Engineer: The target is a GrpB family protein from Pseudomonadota: MGKHLVAIHHIGSTAVPGLAAKPIIDILLEVITHDSSDITSALCASGYQARGENGMSGRRYYTKGLQGRRTHHVHAFIQGSPDIIRHLAFRDYLRKYPDIRDSYAAVKYAAQRDCRGESNVYCELKNAFVQTHQQRALALYPF

The starting antibody Fv, numbered sequentially along its heavy (HC) and light (LC) chains, is: VH: QVQLVQSGAEVKKPGASVKVSCKASGYDFALYAMHWVRQAPGQGLEWMGYILALLDVMKYNEKFKGKATMTSDTSASTAYMELSSLRSDDTAVYYCARAPSVLGGYAYWGQGTTVTVSS VL: DIVMTQSPSTLSASVGDRVTITCKASQSVGKDLAWYQQKPGKAPKLLISDASKLQSGVPSRFSGSGSGTEFTLTISSLQPDDFATYFCQQLYKEPYTFGQGTKLEIK

A model of the two together, with the target as the first chain:
């Protein structure tokens, strides 16, 4: 991984103690540059597939699976990207407020069950929940 | 305080295997690579590879592929290195060392584990 | 693999001397070079990172310089505690190779 890797963070639902989650480990990498072949080479040699930006500009996305199931998702951002702070702030916020953590789990579960391509109240509620609490998380984050 | 404490010395016969442990404390074990470095008697230092537990990434110096297997137990904050099919030229001191996230050197080292392979 | 060659292999010096140890890389490693001190029976100790950055707790008589393919560790006034073996390591490209070492002995 070498000198181009600045920091590694455990993010997403599995990084929040007591939050119900699928057993997929989401990892955020702070990197100096996306042009380092050392990072991609090390990940791919360990079973990751490089997915490019995969719908998010400025990200490099990698996935790893075992026996047809995803086990790890890696999100690499260049140091200073606002996406780094966004992810860390939301994680830390959910770690700090167990009632909000549990509400998030319930909203995710309902949305996952009921999103079927029509207007869906639970998908809209999940999106509103994330928007509201993401903004609060950013406001409380110690930069 | 960051500490790396390794398992004790081992004496083995040719053909056996050995598993060296490195217990870490004072930091979040899964977020930092653990490197392994060997030093044969009277010789210099040789980089063997690293394990990065959170990513489930292992990288080996090509020289040690098939000889060394690196694993970890995050719940015990412990890294392991297993050496298989031991030969006399595997006799060495084996160190674990922690990679710095922003520094270009190993600031923290285990005390070393002496592995002696003799008939 | 990037070959790191140290010179001299052995250096005899007296307390108070200024000593220099050179490390040459077979290709450019930028400033991705560390210096270590090792005493018999002990693990290496990091002295210098990034070619010239002195580690916390390391005496200021130690300094590092260089970039690219040539690097120097300097001890401005040798003390009794400084008699040891010194290694450089490149951290530019895997495998992260070490120099063969320089043994600094009391004259």
């Amino acid at each position: 991984m070498g000198k181009h890797l600045v920091a590694i963070h455990h993010i997403g639902s599995t990084a929040v103690p007591g939050l119900a989650a699928k057993p997929i480990i989401d990892i955020l990498l702070e990197v100096i540059t996306h042009d380092s072949s050392d990072i991609t080479s090390a990940l791919c040699a360990s079973g990751y597939q490089a997915r490019g930006e995969n719908g998010m500009s400025g990200r490099r996305y990698y996935t790893k699976g075992l026996q047809g199931r995803r086990t790890h998702h890696v999100h690499a951002f260049i140091q200073g990207s606002p996406d780094i702070i966004r992810h860390l702030a939301f994680r830390d916020y959910l770690r700090k407020y167990p009632d909000i953590r549990d509400s998030y789990a319930a909203v995710k579960y309902a949305a996952q069950r009921d999103c079927r391509g029509e207007s869906n109240v639970y998908c809209e509620l999940k999106n509103a929940f994330v928007q509201t609490h993401q903004q609060r998380a950013l406001a409380l984050y110690p930069f | 305080q960051v500490q790396l404490v390794q398992s004790g010395a081992e004496v083995k016969k040719p053909g056996a295997s050995v598993k060296v442990s490195c217990k870490a404390s004072g930091y979040d074990f899964a977020l930092y690579a653990m490197h392994w470095v060997r030093q044969a008697p009277g010789q210099g230092l040789e980089w063997m590879g690293y394990i990065l537990a959170l990513l489930d990434v292992m990288k080996y110096n090509e020289k040690f592929k098939g000889k060394a297997t690196m694993t970890s137990d995050t719940s015990a904050s412990t890294a392991y290195m297993e050496l298989s099919s031991l030969r006399s030229d595997d006799t060495a001191v084996y160190y674990c060392a922690r990679a710095p996230s922003v520094l270009g050197g190993y600031a923290y080292w285990g005390q070393g584990t002496t592995v002696t392979v003799s008939s | 693999d990037i070959v790191m060659t140290q010179s001299p292999s052995t250096l005899s010096a007296s307390v108070g001397d200024r000593v220099t140890i050179t490390c040459k890389a077979s290709q450019s490693v930028g400033k991705d070079l560390a210096w270590y001190q090792q005493k018999p029976g002990k693990a290496p100790k990091l002295l210098i990172s990034d070619a010239s950055k002195l580690q916390s707790g390391v005496p200021s008589r130690f300094s590092g310089s260089g970039s690219g393919t040539e690097f120097t560790l300097t001890i401005s006034s040798l003390q009794p505690d400084d008699f040891a073996t010194y290694f450089c390591q490149q951290l530019y490209k895997e495998p992260y190779t070490f120099g063969q070492g320089t043994k600094l002995e009391i004259k």

Analyst: Every structure and binding outcome here comes from computation rather than measurement.

Engineer: What happens with HC p.Asp56Gly in CDR-H2 and LC p.Tyr96Phe in CDR-L3?

Analyst: The pair is predicted to diminish binding sharply. HC Asp56 makes a salt bridge and a backbone hydrogen bond with target Lys64, while LC Tyr96 only grazes target Met1 and Gly2. The variant cannot be placed reliably on the target. Losing the charge pair and loosening the loop with glycine are plausible causes, but neither substitution is tested alone.

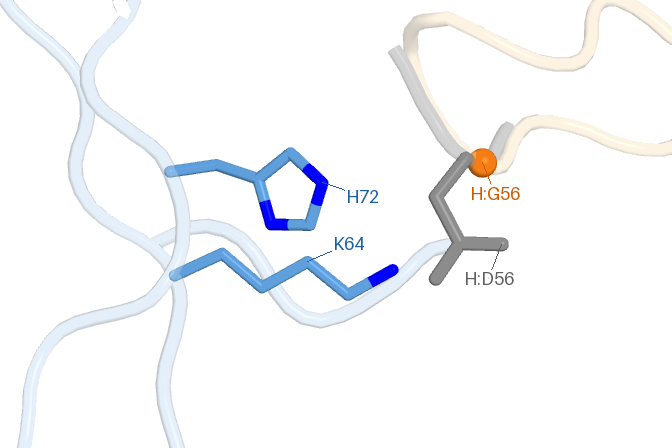
HC p.Asp56Gly is shown with the old side chain gray, the new residue orange, and target Lys64 and His72 blue. Here and below, any dashes link polar atoms that lie close in one sampled model; the text follows the consensus of the predictions, so the two can differ.

Engineer: And HC p.Leu103Phe, in CDR-H3?

Analyst: It is predicted to boost binding greatly, and this variant becomes the current lead. Leucine has no lasting contact there, whereas phenylalanine rests against target Met1 and Gly2. HC Leu55 also gains contact with Met1. The broad ring probably gives the target's N-terminus a surface to settle on.

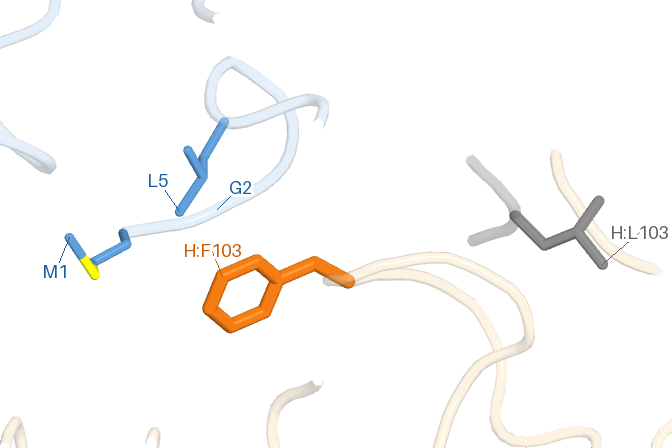
HC p.Leu103Phe appears with target Met1, Gly2 and Leu5, the old binder overlaid on the new pose.

Engineer: How about HC p.Tyr50Val with HC p.Leu55Asp, both in CDR-H2?

Analyst: This step is predicted to destabilize the complex severely. In the current lead, HC Tyr50 hydrogen-bonds to the backbone of target Met1. HC Leu55 nestles against target Met1, Ile27 and Leu29 and makes a backbone hydrogen bond with target Tyr48. No dependable binding arrangement emerges for the variant. Valine lacks the hydroxyl, and aspartate brings charge to a greasy patch, so either could be responsible.

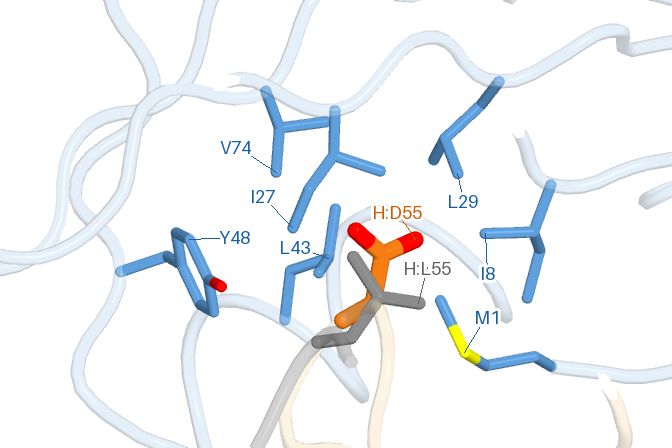
HC p.Leu55Asp is overlaid on the earlier pose, near target Met1, Ile27, Leu29 and Tyr48.

Engineer: What does HC p.Tyr50Phe do alone?

Analyst: It is predicted to diminish binding greatly. Without the hydroxyl, the ring loses its hydrogen bond and merely brushes target Met1. LC Glu94 also loses a hydrogen bond to the Met1 backbone, and HC Leu54 loses contact with target Ile25. The hydroxyl may therefore help organize the surrounding interface.

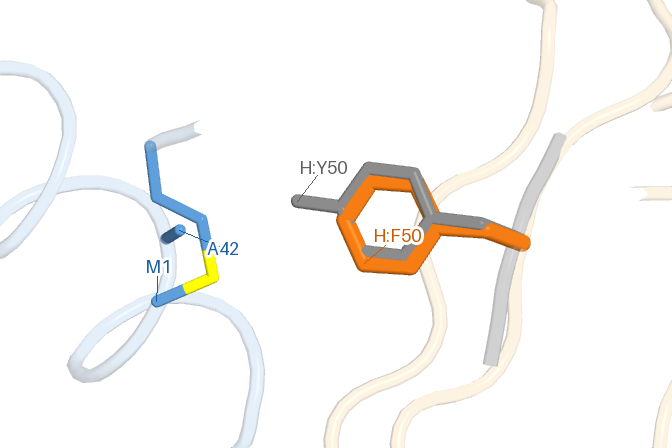
HC p.Tyr50Phe is shown beside target Met1 and Ala42.

Engineer: What about HC p.Ser101Gly in CDR-H3 with LC p.Tyr92Asp in CDR-L3?

Analyst: Together they are predicted to stabilize the complex, and both enter the current lead. LC Tyr92 has no consistent partner, but aspartate forms a salt bridge with target Lys3. HC position 101 makes no lasting contact either way. Elsewhere, HC Leu52 gains contact with target Met1, while HC Val57 loses target Ser46. The new charge pair is a plausible explanation, though glycine could contribute through loop shape.

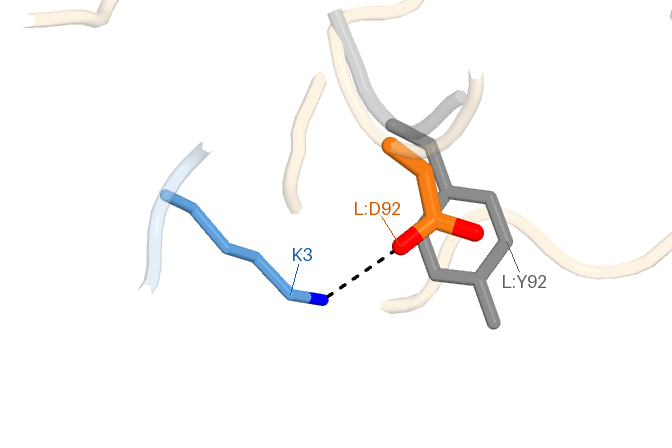
LC p.Tyr92Asp is shown with target Lys3.

Engineer: How does HC p.Leu54Ile fare in CDR-H2?

Analyst: Predicted binding is essentially unchanged, so the current lead stays. Both isomers lie against target His10, Ile25 and Ile27, suggesting that this surface accepts either branching pattern. HC Leu52 loses its contact with target Met1 at no evident cost.

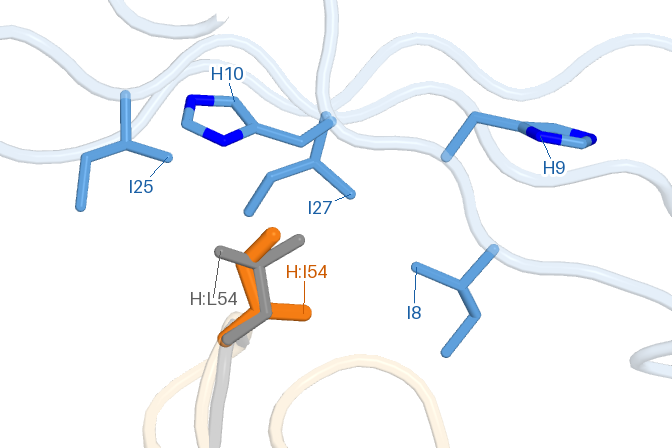
HC p.Leu54Ile appears beside target His10, Ile25 and Ile27.

Engineer: And HC p.Leu55Met with HC p.Lys59Trp, in the same loop?

Analyst: Predicted stability holds level, and neither is kept. Methionine, also nonpolar, preserves leucine's contacts, while tryptophan, like lysine, only skims target Ala42. HC Val57 and Met58 gain contacts with target Ser46, and LC Asp92 packs against target Lys3. However, LC Asp32 lets go of Lys3, and HC Tyr50 loses its hydrogen bond. These shifts may cancel, and they suggest that this bond alone does not explain the preference for tyrosine.

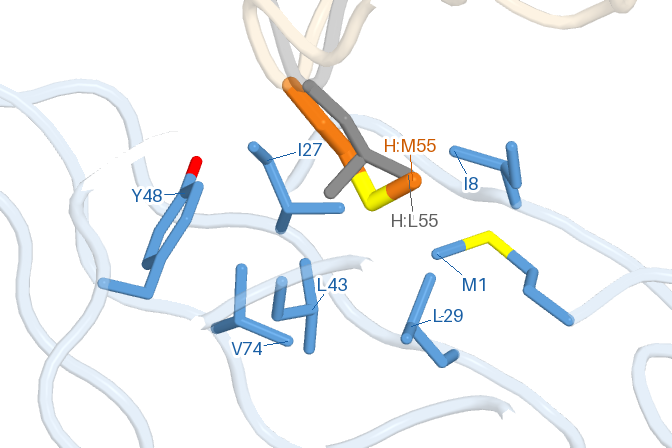
HC p.Leu55Met is shown among target Met1, Ile27, Leu29 and Tyr48.

Engineer: What if HC p.Leu52Ile accompanies HC p.Leu54Ile in CDR-H2?

Analyst: That combination is predicted to boost binding, and both carry forward. HC Ile52 keeps the contact with target Ile8 but gives up Met1, while HC Ile54 retains target His10, Ile25 and Ile27. Since the substitution at 54 is neutral alone, the gain seems to need Ile52, by itself or in partnership. The contacts do not explain why.

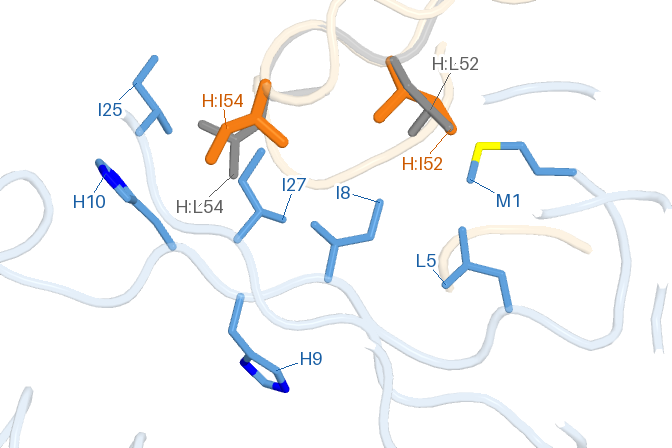
HC p.Leu52Ile and p.Leu54Ile appear with target Met1, Ile8, His10, Ile25 and Ile27.

Engineer: What comes of HC p.Tyr50Arg with HC p.Ile54Asn?

Analyst: They are predicted to destabilize the complex markedly. The variant has no trustworthy placement, so its contacts are unknown. Arginine replaces the ring that bonds to target Met1 with a flexible, charged chain. Asparagine offers a polar amide where isoleucine meets target His10, Ile25 and Ile27. Either mismatch could account for the loss.

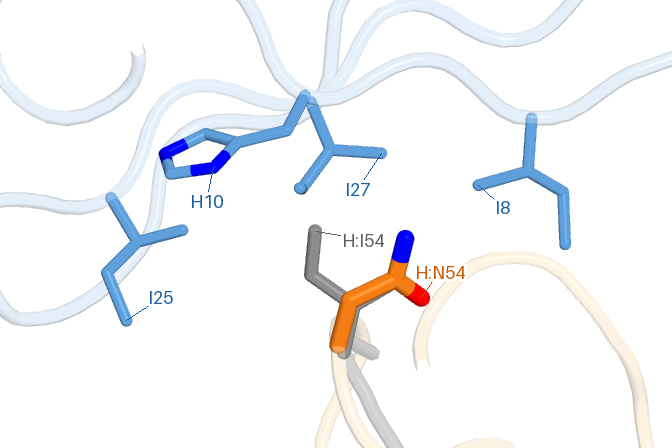
HC p.Ile54Asn is shown near target Ile8, His10, Ile25 and Ile27.

Engineer: And LC p.Asp32Leu, in CDR-L1?

Analyst: It leaves predicted binding about the same and is not adopted. Leucine still lies against target Lys3 but cannot form aspartate's salt bridge. LC Asp92 adds packing against that lysine, so one acidic partner may suffice.

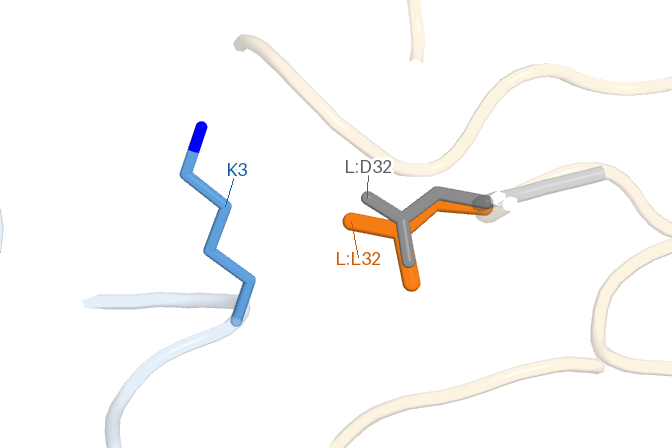
LC p.Asp32Leu appears beside target Lys3.

Engineer: How about HC p.Asp56Glu in CDR-H2 with HC p.Val102Pro in CDR-H3?

Analyst: The complex is predicted to be about as stable, so the current lead stands. Glutamate keeps the salt bridge with target Lys64 and also reaches target His72. Proline keeps valine's contacts with target Leu5, Ala7 and Ile8, adding Val6. Both preserve the original chemistry, and the extra contacts bring no apparent net benefit.

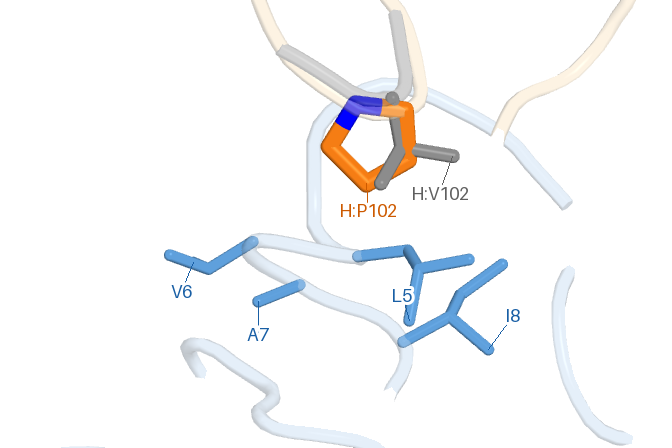
HC p.Val102Pro is shown along target Leu5, Val6, Ala7 and Ile8.

Engineer: What happens with HC p.Leu55Trp and HC p.Phe103Val?

Analyst: This step is predicted to diminish binding steeply. HC Leu55 sits against target Met1, Ile27 and Leu29, and HC Phe103 covers target Met1, Gly2 and Leu5, but the variant finds no convincing fit. Tryptophan may be too bulky for the first site, or valine too short for the second.

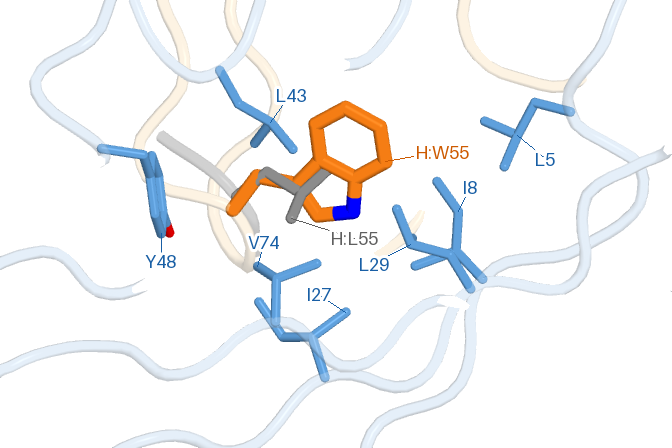
HC p.Leu55Trp appears among target Ile27, Leu29, Leu43 and Tyr48.

Engineer: And HC p.Met58Val, in CDR-H2?

Analyst: Predicted binding hardly moves, and methionine stays. Either residue only grazes target Ser46, so side-chain size probably matters little here.

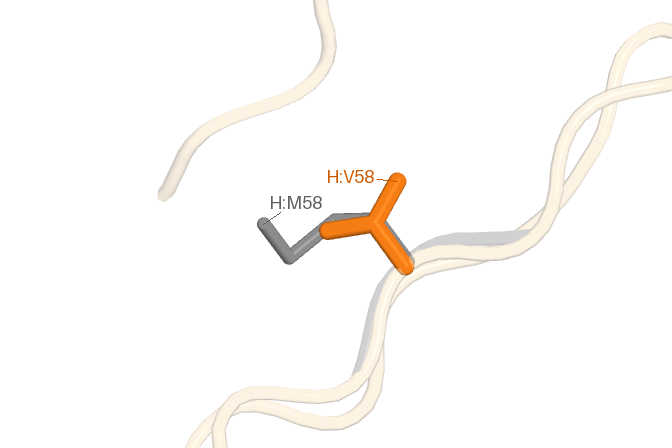
HC p.Met58Val is shown with no target residue close enough to draw.

Engineer: What about LC p.Leu91Ile, in CDR-L3?

Analyst: No real change in stability is predicted, and leucine remains. Neither isomer engages the target consistently, which fits a neutral exchange.

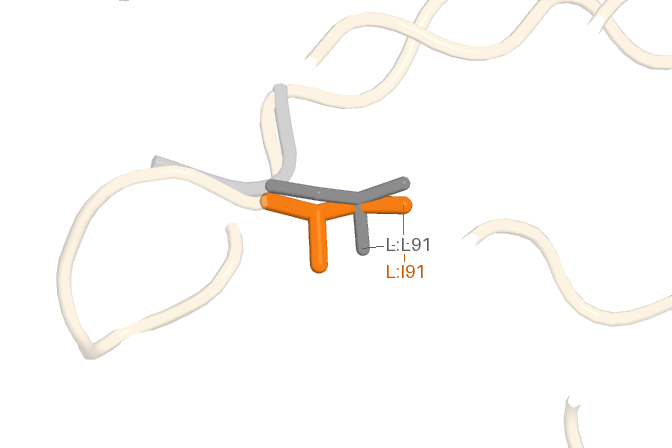
LC p.Leu91Ile appears without any target residue in drawing range.

Engineer: Which design is best overall?

Analyst: The current lead, carrying HC p.Leu52Ile, p.Leu54Ile, p.Ser101Gly and p.Leu103Phe, plus LC p.Tyr92Asp. Together these are predicted to boost binding greatly over the start, with a confidently modelled interface. Its sequence is: VH: QVQLVQSGAEVKKPGASVKVSCKASGYDFALYAMHWVRQAPGQGLEWMGYIIAILDVMKYNEKFKGKATMTSDTSASTAYMELSSLRSDDTAVYYCARAPGVFGGYAYWGQGTTVTVSS VL: DIVMTQSPSTLSASVGDRVTITCKASQSVGKDLAWYQQKPGKAPKLLISDASKLQSGVPSRFSGSGSGTEFTLTISSLQPDDFATYFCQQLDKEPYTFGQGTKLEIK

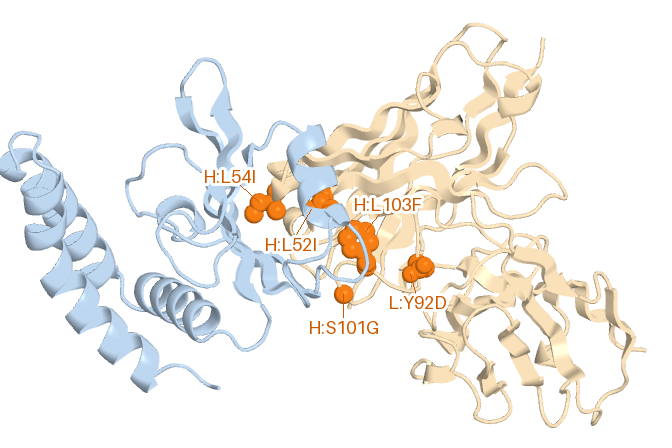
The final complex shows the target in pale blue, the binder in pale orange, and side chains differing from the start as orange spheres.

Engineer: What does this target want from a binder?

Analyst: The predictions favor nonpolar side chains against its strands. HC Leu31 and Ile52 meet target Ile8, isoleucine or leucine at HC 54 covers target Ile25 and Ile27, and leucine or methionine at HC 55 reaches target Leu29. Valine or proline at HC 102 lies along target Leu5 to Ile8.

At the target's N-terminus, they favor phenylalanine at HC 103 and tyrosine, with its hydroxyl, at HC 50. They also favor acidic partners for the lysines: aspartate or glutamate at HC 56 for target Lys64, and LC Asp92 for target Lys3, with LC Asp32 then replaceable by leucine.

They argue most directly against replacing HC Tyr50. From paired substitutions only, they also caution against a polar residue at HC 54, charge or great bulk at HC 55, glycine at HC 56 and a small side chain at HC 103.